The nanobody covered a surface of replication factor A protein 3 from Lipomycetaceae made up of several strands, a short loop and the N-terminal segment. Basic, acidic and aliphatic side chains lay close together there. All structures and changes in binding described here came from computation, not from measurement.

Target sequence: MNADGICPRVNAQYLKPYTESVVRLIGRVTQVNGDTAILDAAGSVTVHSTRDLVFTEGQIFEITGRVNADLSVKALDGINHGSDGNMDNVNKMVELVQRHKAFYYNI

Starting nanobody sequence: QVQLAESGGGLVQPGGSLRLSCSASGGSERILEMGWYRQAPGKQRELVASIENTEKGPTNYADSVKGRFTISRDNVEKRVYLEMNNLKPEDTAVYYCNAVVRYHEYWGQGTQVTVSS

Computed backbone of the complex, before any changes:
Amino acid sequence: MNADGICPRVNAQYLKPYTESVVRLIGRVTQVNGDTAILDAAGSVTVHSTRDLVFTEGQIFEITGRVNADLSVKALDGINHGSDGNMDNVNKMVELVQRHKAFYYNI
Amino acid sequence: QVQLAESGGGLVQPGGSLRLSCSASGGSERILEMGWYRQAPGKQRELVASIENTEKGPTNYADSVKGRFTISRDNVEKRVYLEMNNLKPEDTAVYYCNAVVRYHEYWGQGTQVTVSS
């Protein structure tokens, strides 16, 4: 179990080890259904919000959220980064930090 | 840096009640969520209850404690409580306070709850 620390960066491929943990997820909104959105982050991630987040298709969101057992994410906070980001670079960064998580997350 | 201080643990008989309290101090970032986790010997740490720091204050509970435990927070958003009723031996664990800000998660040192005859 984690001590105090920075929330790890994840994508769809790295959610399972972090169930019940708080993570940072960056993804592009591909579908909006009420309080739920589907984000593309090297795979589809369902994000639920109890906040006044306004998900918009095509926008990149950075989510701080808790990973549920079904691998959906409950958003605790969100930042809209607009539509112009490069998800390939984001996903490469996530791969780098996850392959080297001892260095980046003090574990 | 957010620092968390727990209190209220102890020894109680089955069917008894306890109230845990956790206060957060330090740090300048808004707390997004606070909660309680527990860890029994030989088991992984598990969520007990959490509460979001929003107007509606949504709560989440482990299935094993629903209807028996209640999480609440005070109006100034820096203290959380866990009311534990109808305690059972399987609730015996170290209970940890947890707080989440935008990029960090913080933990208390833990308080022991023991439910035994």

Residues were numbered sequentially along each chain, without an antibody numbering scheme. At the outset, the nanobody's CDR1 and CDR2 faced target residues Arg51, Arg66, Lys74, Leu76 and Asp77, while CDR3 ran alongside the target's N-terminal segment. Every swap was made in the nanobody, and each variant was built on and compared with the baseline, the best design up to that point.

Changing glutamate 33 to phenylalanine in CDR1 was predicted to destabilize the complex. Glu33 had formed salt bridges with the target's Arg66 and Lys74 while resting against Leu76. The ring kept only the Leu76 contact, probably leaving the two positive charges less well compensated, and nanobody Leu32 lost its backbone hydrogen bond to target Arg51.

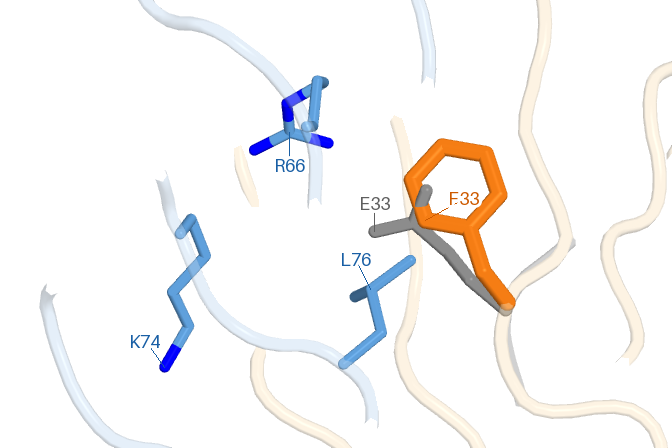
Glutamate 33 to phenylalanine near target Arg66, Lys74 and Leu76, with the old side chain gray, the new one orange and target residues blue. These views use one predicted model apiece and draw its polar contacts as dashes; only those that persist from model to model count as bonds in the text.

Swapping glutamate 105 to methionine in CDR3 made no appreciable difference to the score. Methionine gave up a salt bridge with target Arg66 and contact with Val22, but touched Cys7 and retained the backbone hydrogen bond with Gly5. That main-chain pairing may have mattered more than the charge. The starting design remained the baseline.

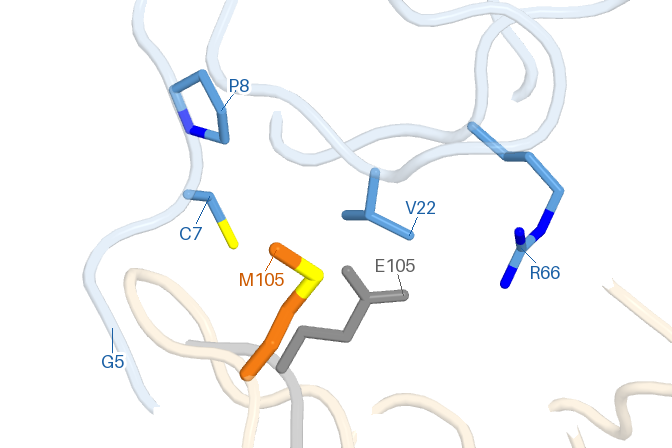
Glutamate 105 to methionine, with target Gly5, Cys7, Pro8, Val22 and Arg66.

The swap of valine 100 to alanine in CDR3 was predicted to stabilize the complex. Valine had sat against the target's Val22 and Leu76, whereas alanine only grazed these and Arg66. Framework residue Leu47 gained a backbone hydrogen bond to target Glu20. Less packing did not itself explain a gain, although the smaller side chain may have let the nanobody settle more comfortably. This variant became the baseline.

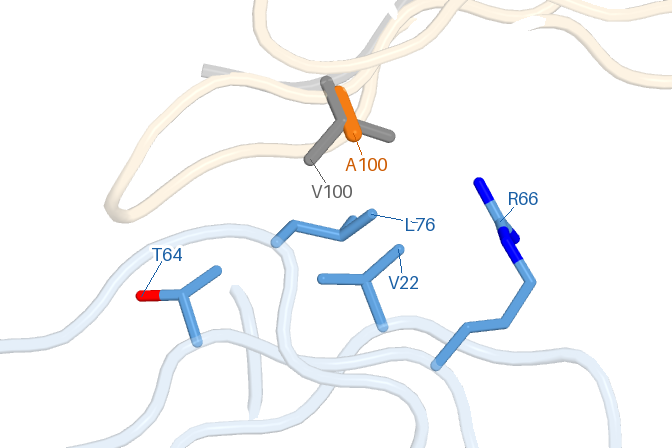
Valine 100 to alanine, with target Val22, Thr64, Arg66 and Leu76.

Glutamate 33 to tryptophan was expected to hurt badly. The indole lay against target Arg66 and Leu76 but could replace neither salt bridge. Nanobody Glu105 also lost its links to target Arg66 and Val22, suggesting that the bulky ring disturbed its neighbors as well as removing a charge.

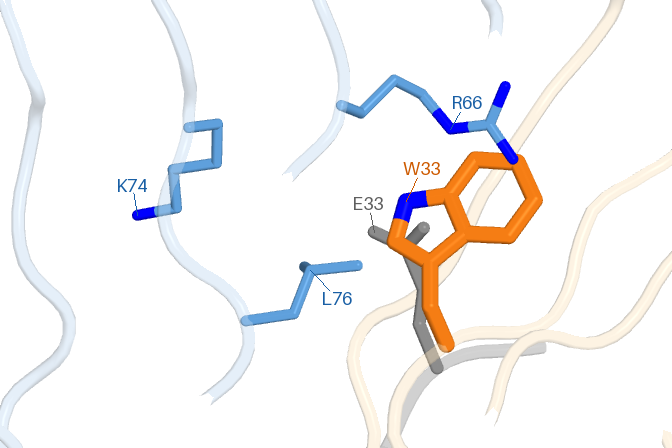
Glutamate 33 to tryptophan, with target Arg66, Lys74 and Leu76.

A variant combining leucine 32 to arginine in CDR1 with tyrosine 103 to glutamine in CDR3 was inferior by the score. Arg32 formed a salt bridge with target Asp77, but left Leu76 and brought a positive charge close to Arg51. Gln103 kept the backbone pairing with target Cys7 and added a hydrogen bond to Arg24. The new polar contacts were evidently insufficient, though neither swap could be blamed individually.

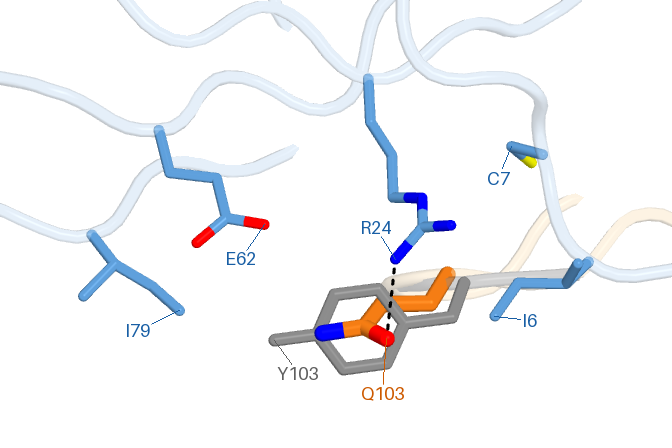
Tyrosine 103 to glutamine, with target Ile6, Cys7, Arg24, Glu62 and Ile79.

In CDR2, glutamate 52 to tyrosine was predicted to destabilize the complex. The glutamate had made salt bridges with the target's Arg51 and Lys74. Tyrosine lost both and lay against Thr50, Lys74 and Leu76. The lost charge, the added bulk or both could have been responsible.

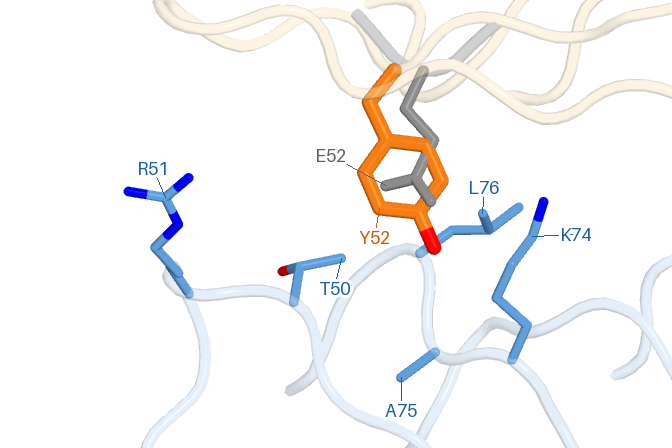
Glutamate 52 to tyrosine, with target Thr50, Arg51, Lys74, Ala75 and Leu76.

The score fell sharply with leucine 32 to histidine. Histidine still touched target Leu76 and Asp77 and even hydrogen-bonded to the latter, but the backbone hydrogen bond to Arg51 disappeared. A flat, polar ring may have seated CDR1 less well than leucine did.

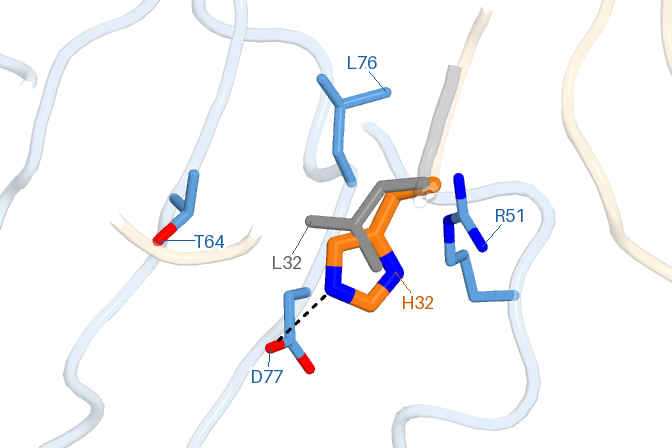
Leucine 32 to histidine, with target Arg51, Thr64, Leu76 and Asp77.

Arginine 102 to asparagine, in CDR3, was expected to hurt. Arginine had formed a salt bridge with target Asp77, lain against Ile79 and hydrogen-bonded to Thr64 through its backbone. Asparagine offered only a hydrogen bond to Thr64, so the loop's lost hold on Asp77 was a plausible cause.

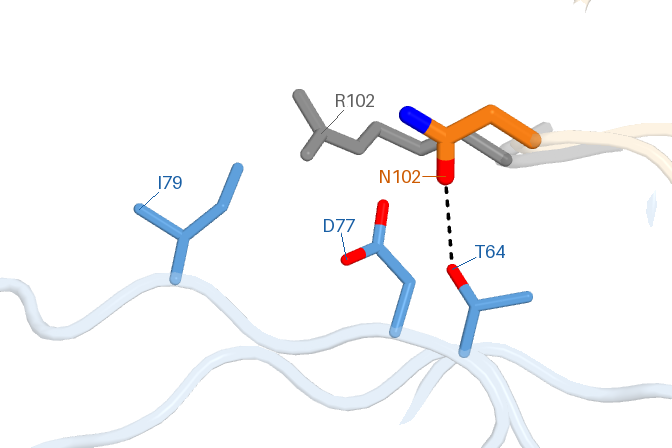
Arginine 102 to asparagine, with target Thr64, Asp77 and Ile79.

Together, glutamate 33 to glutamine and tyrosine 103 to phenylalanine were predicted to destabilize the complex. Gln33 stayed against target Leu76 but exchanged its salt bridges for a hydrogen bond to Arg66. Phe103 preserved the tyrosine's contacts with target Cys7 and Arg24 and also reached Glu62. The lost charge was the likelier cause, in keeping with the earlier swaps at position 33, but this pair did not isolate it.

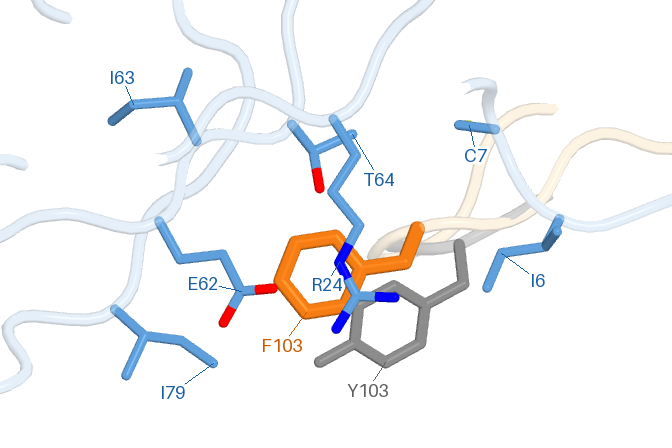
Tyrosine 103 to phenylalanine, with target Ile6, Cys7, Arg24, Glu62, Thr64 and Ile79.

Pairing leucine 32 to isoleucine with histidine 104 to threonine in CDR3 gave a far inferior score. In the baseline, Leu32 had engaged target Arg51, Leu76 and Asp77, and His104 had lain along Gly5 and Ile6, hydrogen-bonded to the Gly5 backbone. The variant could not be placed reliably on the target, so its contacts offered no explanation. Both new residues branch at the beta carbon, which can restrict a loop's conformation.

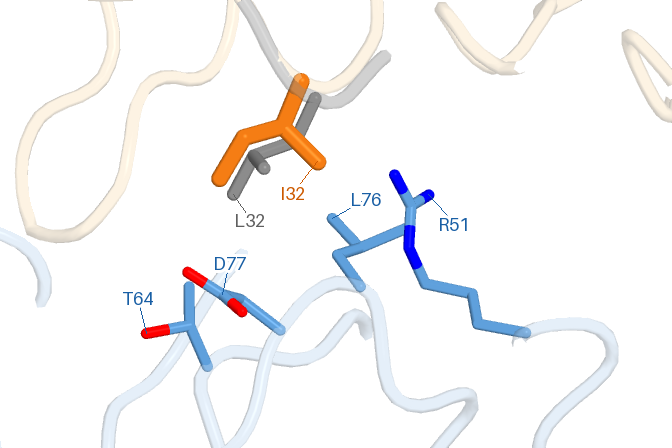
Leucine 32 to isoleucine, with target Arg51, Thr64, Leu76 and Asp77.

Glutamate 52 to glutamine left the predicted stability essentially unchanged, and the baseline was kept. Glutamine lost the salt bridges to target Arg51 and Lys74 while staying against Leu76. The charge therefore seemed dispensable when size and polarity were preserved, which pointed to shape as the problem with tyrosine.

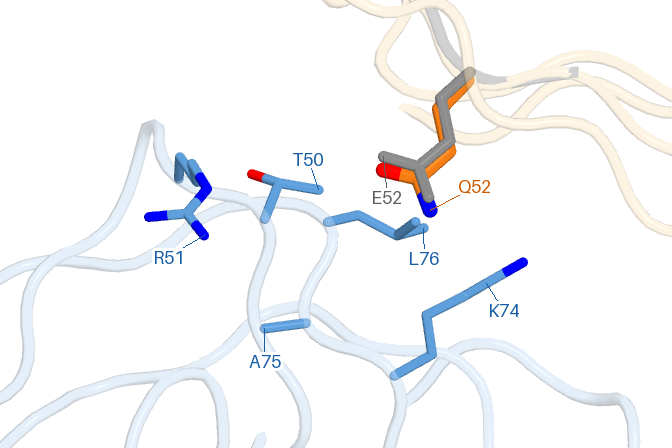
Glutamate 52 to glutamine, with target Thr50, Arg51, Lys74, Ala75 and Leu76.

A large destabilization was predicted for glutamate 52 to leucine combined with glutamate 105 to glutamine. Leu52 touched target Thr50, Lys74 and Leu76 without salt bridges, and Gln105 lost Arg66 and Val22, keeping only its backbone bond to Gly5. Each charge had been removed separately without evident cost. Losing both may have been too much for this basic surface, or these particular replacements may have fitted poorly.

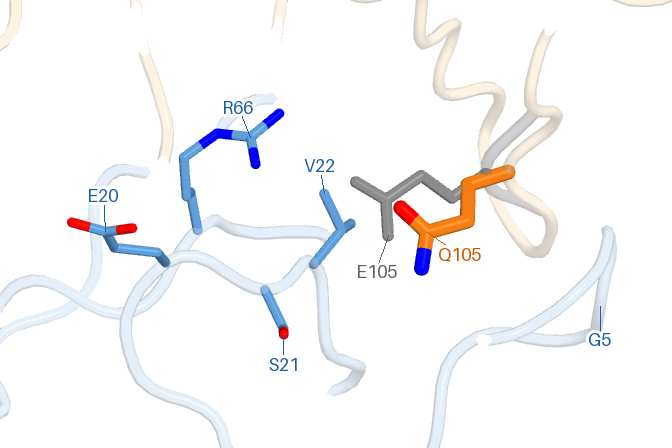
Glutamate 105 to glutamine, with target Gly5, Glu20, Ser21, Val22 and Arg66.

Leucine 32 to asparagine with glutamate 52 to serine was expected to hurt substantially. Asn32 scarcely reached target Leu76 and Asp77 and lost the backbone bond to Arg51, while Ser52 made only marginal contact with Lys74 and Leu76. Together the swaps removed much of the packing around Leu76, but their separate shares were unknown.

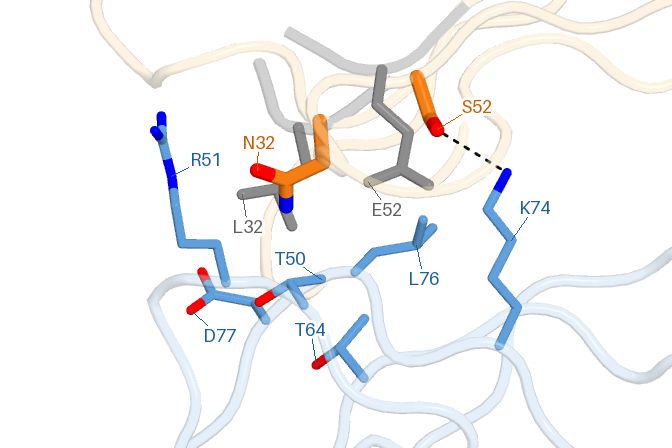
Leucine 32 to asparagine and glutamate 52 to serine, with target Thr50, Arg51, Thr64, Lys74, Leu76 and Asp77.

Valine 101 to threonine in CDR3 was superior by the score. Valine had only brushed target Thr64, and threonine was similarly remote from Thr64 and Cys7, so the contacts did not account for the gain. A hydroxyl in place of a methyl group may have suited the solvent or the loop's own structure. The swap was carried forward with Ala100 as the new baseline.

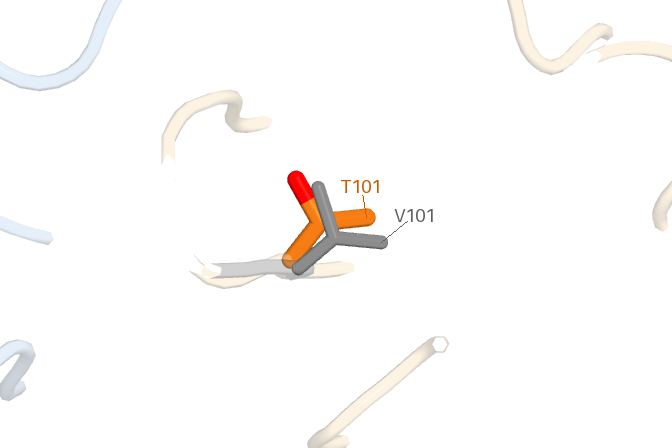
Valine 101 to threonine, with no target residue near enough to be drawn.

Arginine 102 to serine was expected neither to help nor to hurt, and was not retained. Serine lost contact with target Ile79, but kept the backbone bond to Thr64 and replaced the Asp77 salt bridge with a hydrogen bond. Nanobody Asn53 also gained a hydrogen bond to target Arg51. Set beside asparagine, which was tried on an earlier baseline, this suggested that engaging Asp77 mattered more than carrying a positive charge.

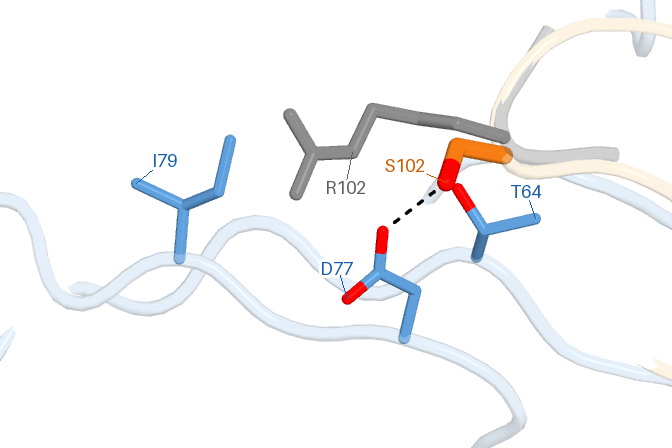
Arginine 102 to serine, with target Thr64, Asp77 and Ile79.

With tyrosine 103 to arginine, the score stayed about level and the baseline stood. The backbone pairing with target Cys7 persisted, while packing against Arg24 gave way to a close approach of like charges. The aromatic ring apparently contributed little.

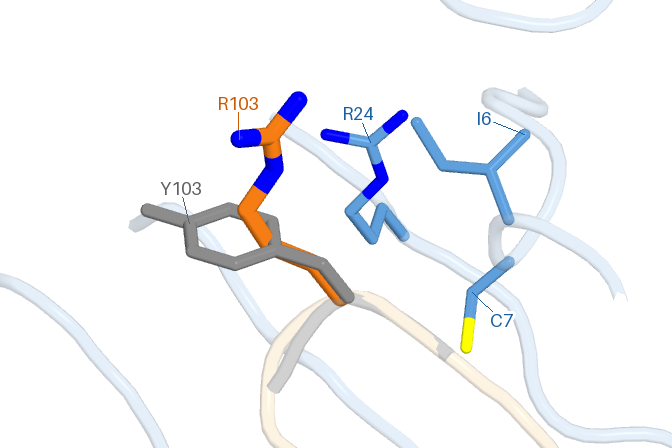
Tyrosine 103 to arginine, with target Ile6, Cys7 and Arg24.

No real change in stability was predicted for tyrosine 106 to phenylalanine in CDR3. Both rings rested on target Asp4, implying that the hydroxyl added little. Tyrosine stayed in the baseline.

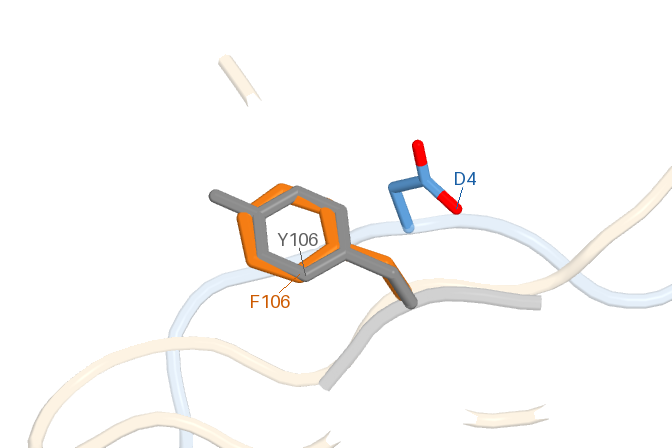
Tyrosine 106 to phenylalanine, with target Asp4.

Combining tyrosine 103 to arginine with histidine 104 to glycine was expected to help. Both positions drew back from the target, giving up the pairing with Cys7 and the packing on Arg24, Gly5 and Ile6. The backbone of nanobody Arg102 switched its hydrogen bond from target Thr64 to Arg24, while nanobody Tyr106 and Trp107 gained contacts with target Gly5 and Met1, respectively. Because Arg103 alone had been neutral, the glycine probably allowed CDR3 to rearrange, although it was never tried without the arginine. Both swaps were kept.

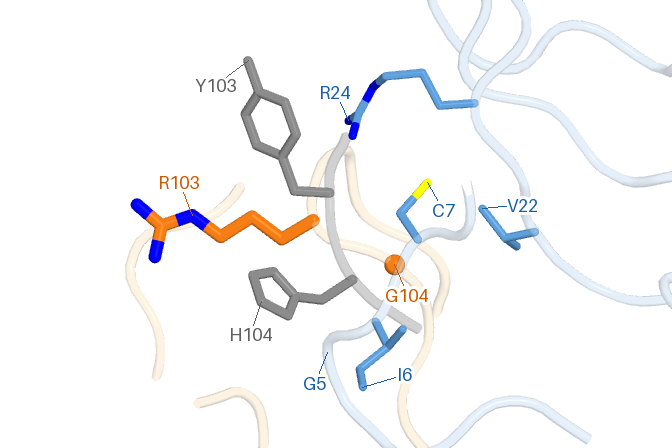
Tyrosine 103 to arginine and histidine 104 to glycine, with target Gly5, Ile6, Cys7, Val22 and Arg24.

That variant was the best overall, carrying Ala100, Thr101, Arg103 and Gly104. It was far superior to the starting design by the score, and its interface was predicted with confidence.

Final nanobody sequence: QVQLAESGGGLVQPGGSLRLSCSASGGSERILEMGWYRQAPGKQRELVASIENTEKGPTNYADSVKGRFTISRDNVEKRVYLEMNNLKPEDTAVYYCNAATRRGEYWGQGTQVTVSS

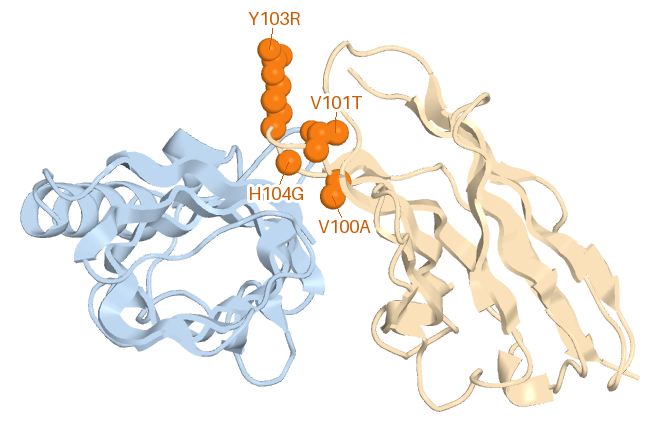
The whole final complex, with the target pale blue, the nanobody pale orange and side chains that differ from the start as orange spheres.

Overall, the predictions favored a binder that paired acidic side chains with the target's basic patch and covered the adjacent Leu76. Nanobody position 33 was best served by glutamate, bridging target Arg66 and Lys74, and position 32 by leucine, against target Leu76 and Asp77. Nanobody position 52 accepted glutamate or glutamine. Position 105 tolerated methionine with its backbone still paired to target Gly5, and position 102 accepted arginine or serine, both of which engaged target Asp77. The predictions argued against aromatic rings at nanobody positions 33 and 52, replacing Leu32, and removing the charges at 52 and 105 together. In CDR3 they favored a small residue at 100, threonine at 101 and glycine at 104 alongside Arg103, none of which pressed closely on the target.